# Side-chain replacements in a minibinder against a Thermococci phosphoesterase

The target is a phosphoesterase from Thermococci.

Target sequence: MKVGVLSDTHIPKAYFPPQIFEFLKKRNVQYIIHAGDITSKEFLEKLEEVAPVIAVKGNMDRIDLPEEEKIEIGNFSILILHGHQFLSLNLDNLTYKALEEEVDILVFGHTHRPYYNVVRSYGREIILLNPGSPTLPRMSEPTFAILEVSNEDIDVHFYNVFSL

Starting binder sequence: QEELITKEELKEKLEEFLEYLEKYGGSSGSPRVSSKSLNYSNFSKEDLKKYLVNMFINYFFDDEPEEYTEKLKEQILKSEDFEEFIKYLKQ

All structures and binding outcomes described here are computational predictions, and none has been measured.

## 1. F43V/D62A

F43V/D62A is predicted to harm binding relative to the starting design, which serves as the first baseline. Binder loop residue F43 originally rests against target P17 and Q19, while binder D62 only grazes target K13 and R138. The variant cannot be placed reliably on the target, so its contacts offer no explanation, and neither replacement is kept.

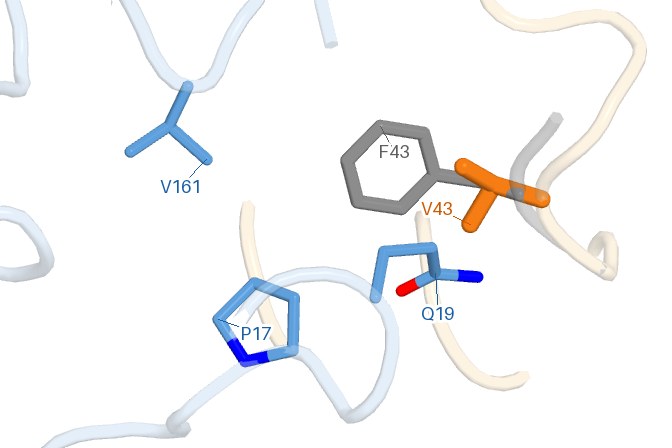
F43V is shown near target P17, Q19 and V161, with the old side chain in gray, the new one in orange and target residues in blue. Here and below, any dashes link polar atoms that lie close in one sampled model; the discussion ignores those that don't recur across predictions.

## 2. R32Y/S37G

After R32Y/S37G, the binder is expected to gain affinity over the baseline. In the binder loop, R32 lies against target Y116 alone, whereas Y32 contacts target P114, Y115, Y116 and F158 and hydrogen-bonds to the backbone of P114 and Y116. Binder position 37 stays peripheral, but nearby S35 gains a hydrogen bond to target N160. A ring plausibly suits this aromatic patch, although the round does not separate the replacements. Both enter the baseline.

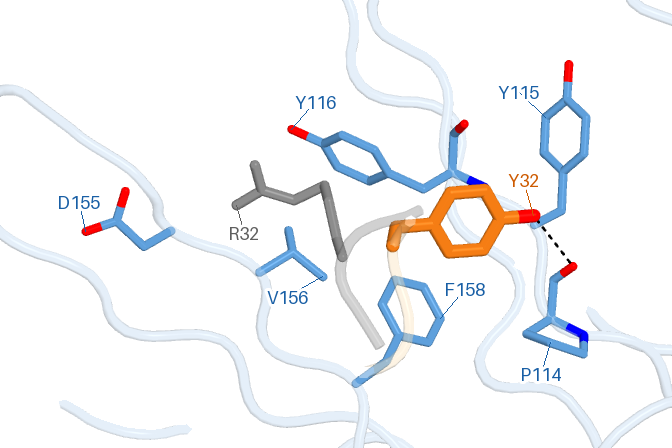
R32Y is shown with target P114, Y115, Y116 and F158.

## 3. Y32V/Y51L

Y32V/Y51L likely disfavors complex formation. Binder V32 keeps only target F158 as a partner, now also pairing with its backbone. In the binder's second helix, L51 still meets target P17 and F162 but lacks the tyrosine's contacts with target Y15 and V161 and its hydrogen bond to the backbone of target P134. Either smaller side chain may underfill its site, and the baseline stands.

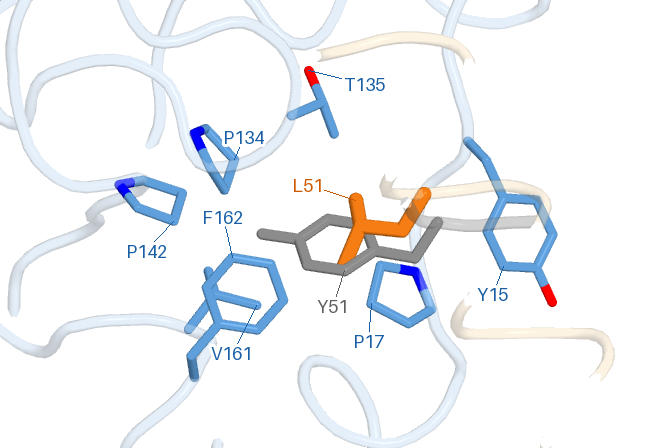
Y51L is shown with target Y15, P17, P134, V161 and F162.

## 4. G37L

The G37L variant is modelled as binding more weakly than the baseline and is set aside. Neither residue does more than brush the target near S163. Elsewhere, despite some new contacts, hydrogen bonds disappear between binder Y32 and target Y116 and between binder S35 and target N160. Glycine may permit a loop conformation that leucine makes less favorable.

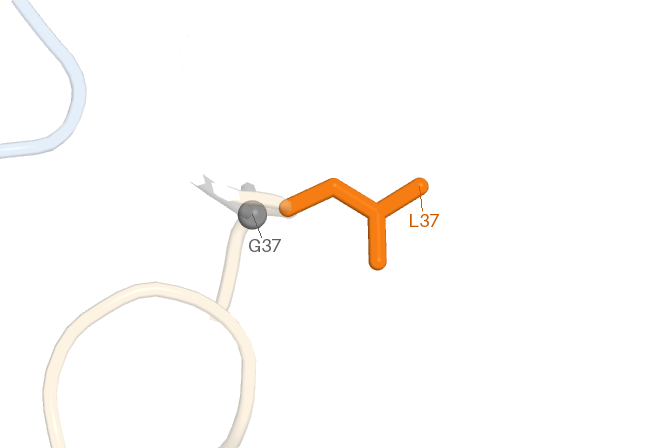
G37L is shown with no target residue close enough to be drawn.

## 5. L38K/F43A

The computed effect of L38K/F43A on binding is strongly negative. Binder loop residue L38 sits against target F162, which K38 hardly reaches. Binder A43 loses the phenylalanine's contact with target P17 and only skims target Q19. Lost nonpolar packing at either position could account for the decline, and the baseline is unchanged.

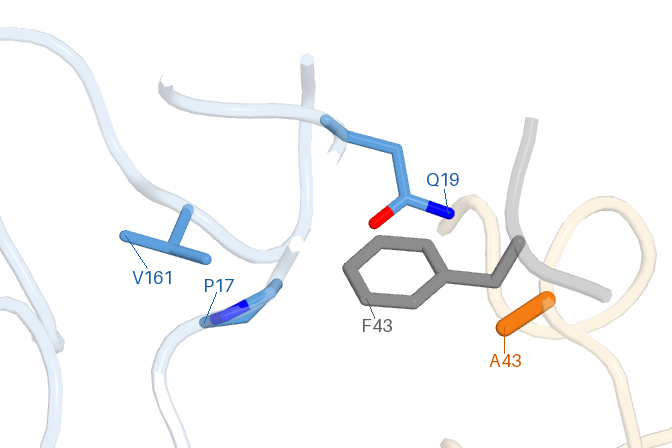
F43A is shown with target P17, Q19 and V161.

## 6. F43Y/I57V

F43Y/I57V is predicted to benefit binding. Binder Y43 preserves the ring's packing against target P17 and Q19 and adds a hydrogen bond to the backbone of target V161. Position 57, in the binder's second helix, has no persistent target contact with either side chain. The added hydroxyl is the more evident explanation, though an indirect effect of V57 cannot be excluded. Both replacements are carried forward.

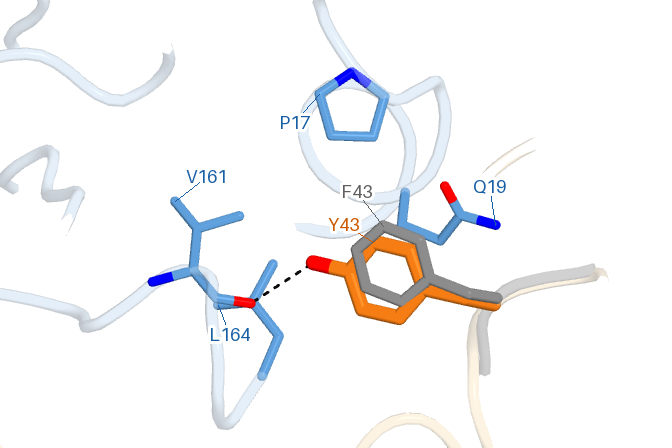
F43Y is shown with target P17, Q19, V161 and L164.

## 7. Y24I

After Y24I, the binder is expected to show a large loss of affinity. In its first helix, Y24 lies along target M139, S140 and E141, hydrogen-bonding to the M139 backbone and, through its own backbone, to target N160. Binder I24 touches target S140, E141 and F162 but makes neither bond. This target loop appears to need the reach and polar tip of tyrosine, which is retained.

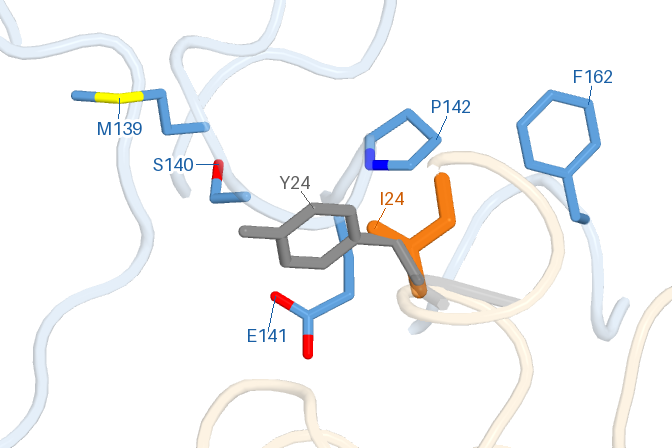
Y24I is shown with target M139, S140, E141 and F162.

## 8. D47L

D47L likely disfavors complex formation to a large degree. Binder D47, in the second helix, hydrogen-bonds to target Y15 and Q19 and rests against target P18. Leucine contacts the same residues, but its side chain cannot accept hydrogen bonds. Nonpolar packing seems a poor substitute for polar pairing here, so the baseline keeps aspartate.

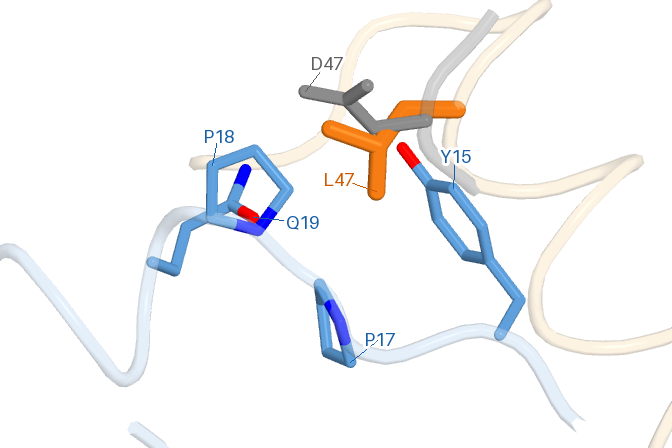
D47L is shown with target Y15, P17, P18 and Q19.

## 9. Y43L/K50M

Predicted binding of the Y43L/K50M variant is weaker than that of the baseline. Binder L43 retains target Q19 but gives up target P17 and the bond to the backbone of target V161. In the binder's second helix, M50 lies against target Y15 as lysine does, although binder Y51 and N54 lose contact with that ring. Either disturbance could matter, and neither replacement is adopted.

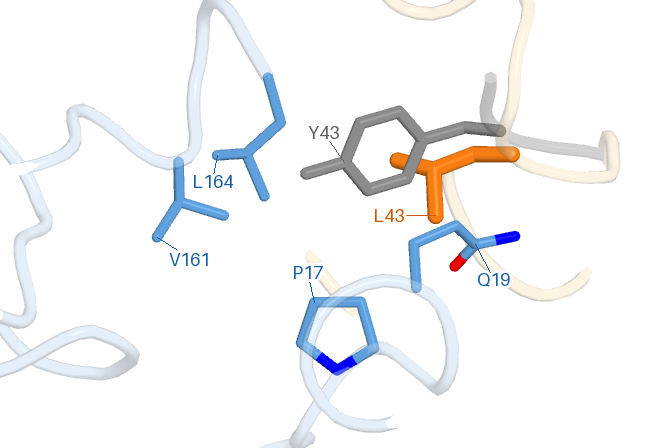
Y43L is shown with target P17, Q19, V161 and L164.

## 10. Y32R/Y43F

The modelled effect of Y32R/Y43F on binding is strongly negative. Binder R32 forms a salt bridge with target D155 and a hydrogen bond to the backbone of target V156, but leaves target P114, Y115 and F158. Binder F43 keeps its packing without the bond to target V161. The new polar contacts apparently fail to offset these losses, and both tyrosines stay.

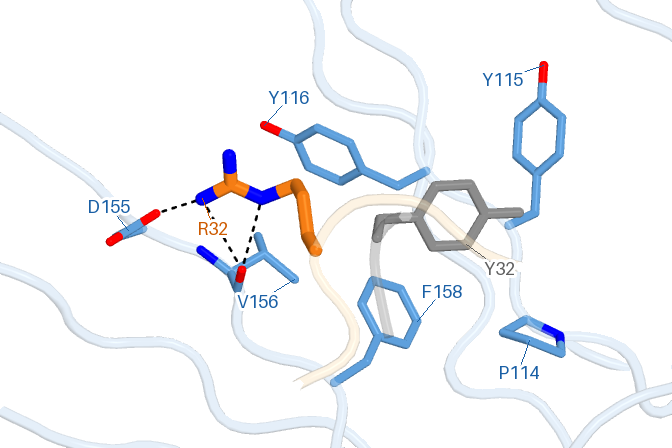
Y32R is shown with target P114, Y115, Y116, D155, V156 and F158.

## 11. Y32R/Y43W

Y32R/Y43W is predicted to harm binding. Binder R32 exchanges the whole aromatic patch for a salt bridge with target D155. Binder W43 covers target P17, Q19 and V161 without the tyrosine's hydrogen bond. The decline is milder than in round 10, perhaps because the larger ring compensates in part, but the baseline holds.

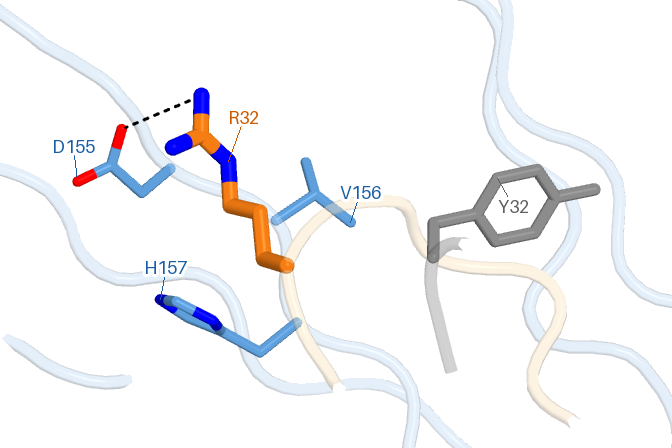
Y32R is shown with target D155, V156 and H157, with the old binder superimposed on the new pose.

## 12. Y32M/K36L

After Y32M/K36L, affinity is expected to fall far below the baseline. Binder M32 contacts target Y116 and V156 and pairs with target F158 through the backbone, but no longer reaches target P114 or Y115. Binder V33 also loses target P114, E141 and T143. Binder loop position 36 only grazes target S163 before and after. A flexible chain may anchor the loop less well than a ring, though K36L could share responsibility. Both are dropped.

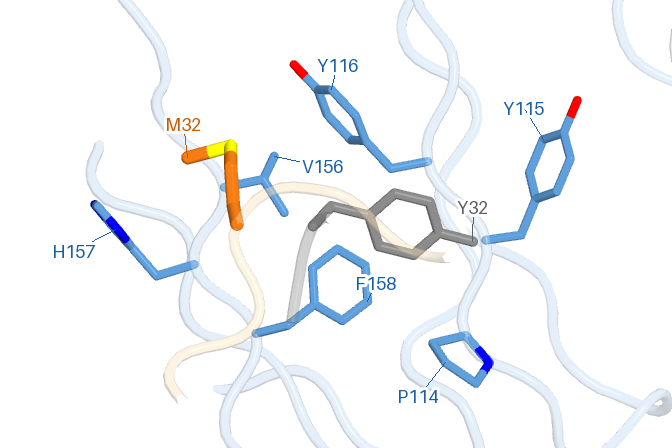
Y32M is shown with target P114, Y115, Y116, V156 and F158.

## 13. Y43M/Y51F

Y43M/Y51F likely disfavors complex formation. Both binder positions keep their packing partners, and F51 even adds target P142. However, the hydrogen bonds from position 43 to target V161 and from position 51 to target P134 are gone. This suggests that one or both hydroxyls contribute something packing cannot supply, and the baseline is retained.

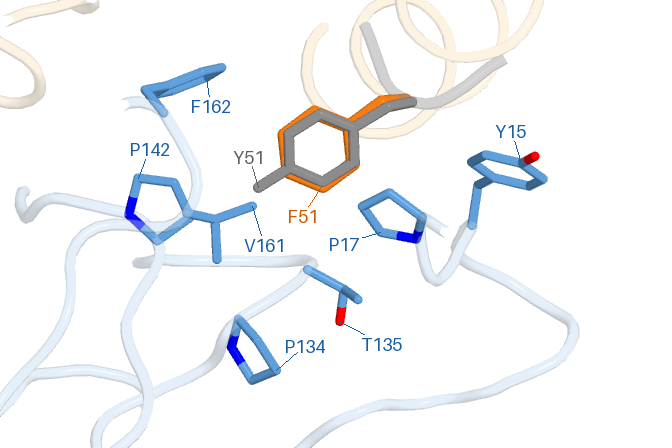
Y51F is shown with target Y15, P17, P134, P142, V161 and F162.

## 14. Y32R

The variant carrying Y32R alone is computed to bind more weakly than the baseline and is not kept. Binder R32 finds no lasting partner, and binder V33 loses target P114, E141 and N160. This round isolates the advantage of tyrosine over arginine, which may include holding its neighbor in place. The steeper fall in round 10 also supports a role for the binder's Y43 hydroxyl, at least alongside R32.

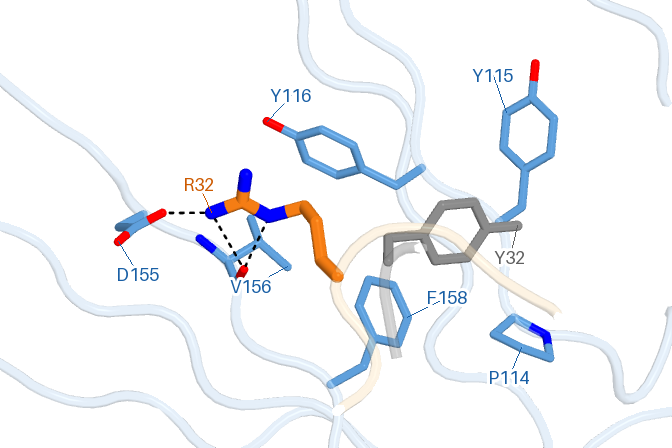
Y32R is shown with target P114, Y115, Y116, D155 and F158.

## 15. Y40F

The predicted effect of Y40F on binding is positive. Binder loop residue Y40 scarcely meets target F162, whereas F40 settles against it, although binder N39 loses contacts with target S163 and L164. The Y40 hydroxyl makes no hydrogen bond to the target, so removing it may ease burial of the ring. F40 joins the baseline.

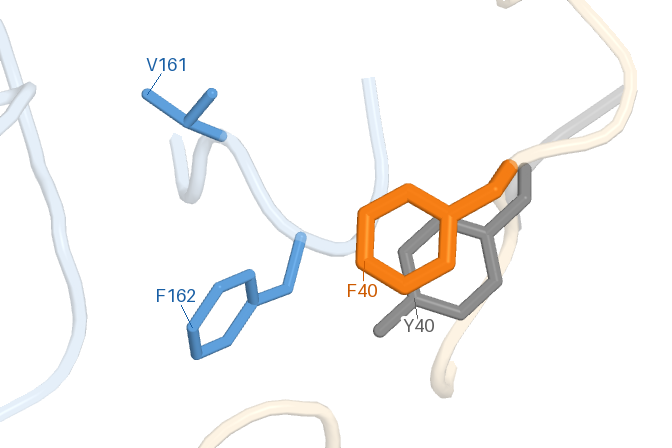
Y40F is shown with target V161 and F162.

## 16. G25I/K50M

G25I/K50M is predicted to be harmful to binding. In the binder's first helix, G25 lightly touches target N160 and F162, while I25 makes no stable contact, and adjacent Y24 loses its interactions with both. Binder M50 preserves the contact with target Y15. Bulk at position 25 may displace the helix, but K50M also appears in the weaker variant of round 9, so the cause is unresolved. Neither is kept.

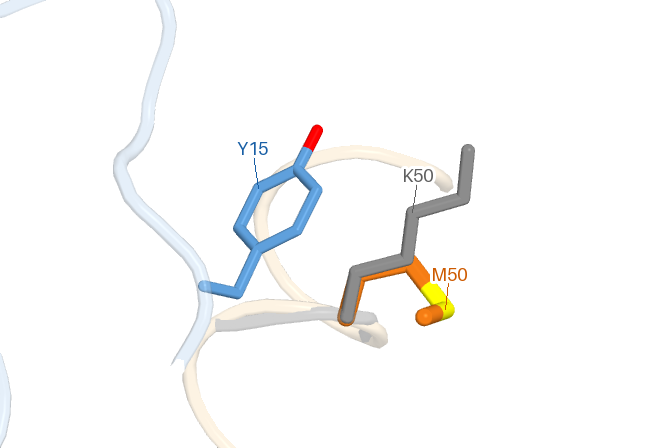
K50M is shown with target Y15.

## 17. Y43M/M55R

After Y43M/M55R, a large loss of affinity is expected. In the binder's second helix, M55 nestles among target P137, P142 and F162, of which R55 retains only P137. Binder M43 lacks the bond to target V161, and binder Y24 loses its bond to target M139. Because the Y43M-containing variant of round 13 declines less, a charge in this nonpolar site plausibly adds to the damage. The baseline stands.

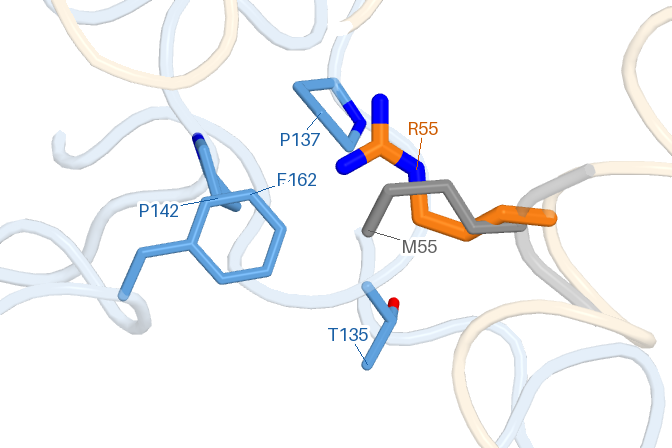
M55R is shown with target T135, P137, P142 and F162.

## The resulting design and the target's preferences

The best design is the baseline set in round 15. It carries R32Y/S37G/Y40F/F43Y/I57V, has a confidently modelled interface and is predicted to bind far better than the start.

Final binder sequence: QEELITKEELKEKLEEFLEYLEKYGGSSGSPYVSSKGLNFSNYSKEDLKKYLVNMFVNYFFDDEPEEYTEKLKEQILKSEDFEEFIKYLKQ

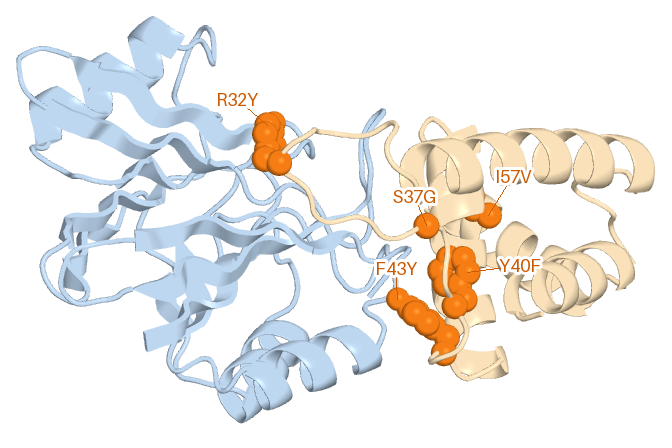
The final complex is shown with the target in pale blue, the binder in pale orange and the side chains that differ from the start as orange spheres.

The predictions favor tyrosine where a ring can lie against the target while its hydroxyl reaches the backbone. Single replacements support this for binder Y24, beside target M139, and binder Y32, on the patch formed by target P114, Y115, Y116 and F158. Paired replacements suggest the same for binder Y43 and Y51, which bond to target V161 and P134, respectively.

Around target F162, the predictions favor nonpolar side chains: phenylalanine at binder position 40 and, less certainly, leucine at 38 and methionine at 55. Binder position 47 fares better with aspartate, which can hydrogen-bond to target Y15 and Q19, than with leucine, and binder position 37 fares better with glycine than with leucine.

The changes to avoid, by these predictions, are exchanging the anchoring tyrosines for aliphatic or charged residues, placing positive charge against target F162, and adding bulk at binder G37 or possibly G25.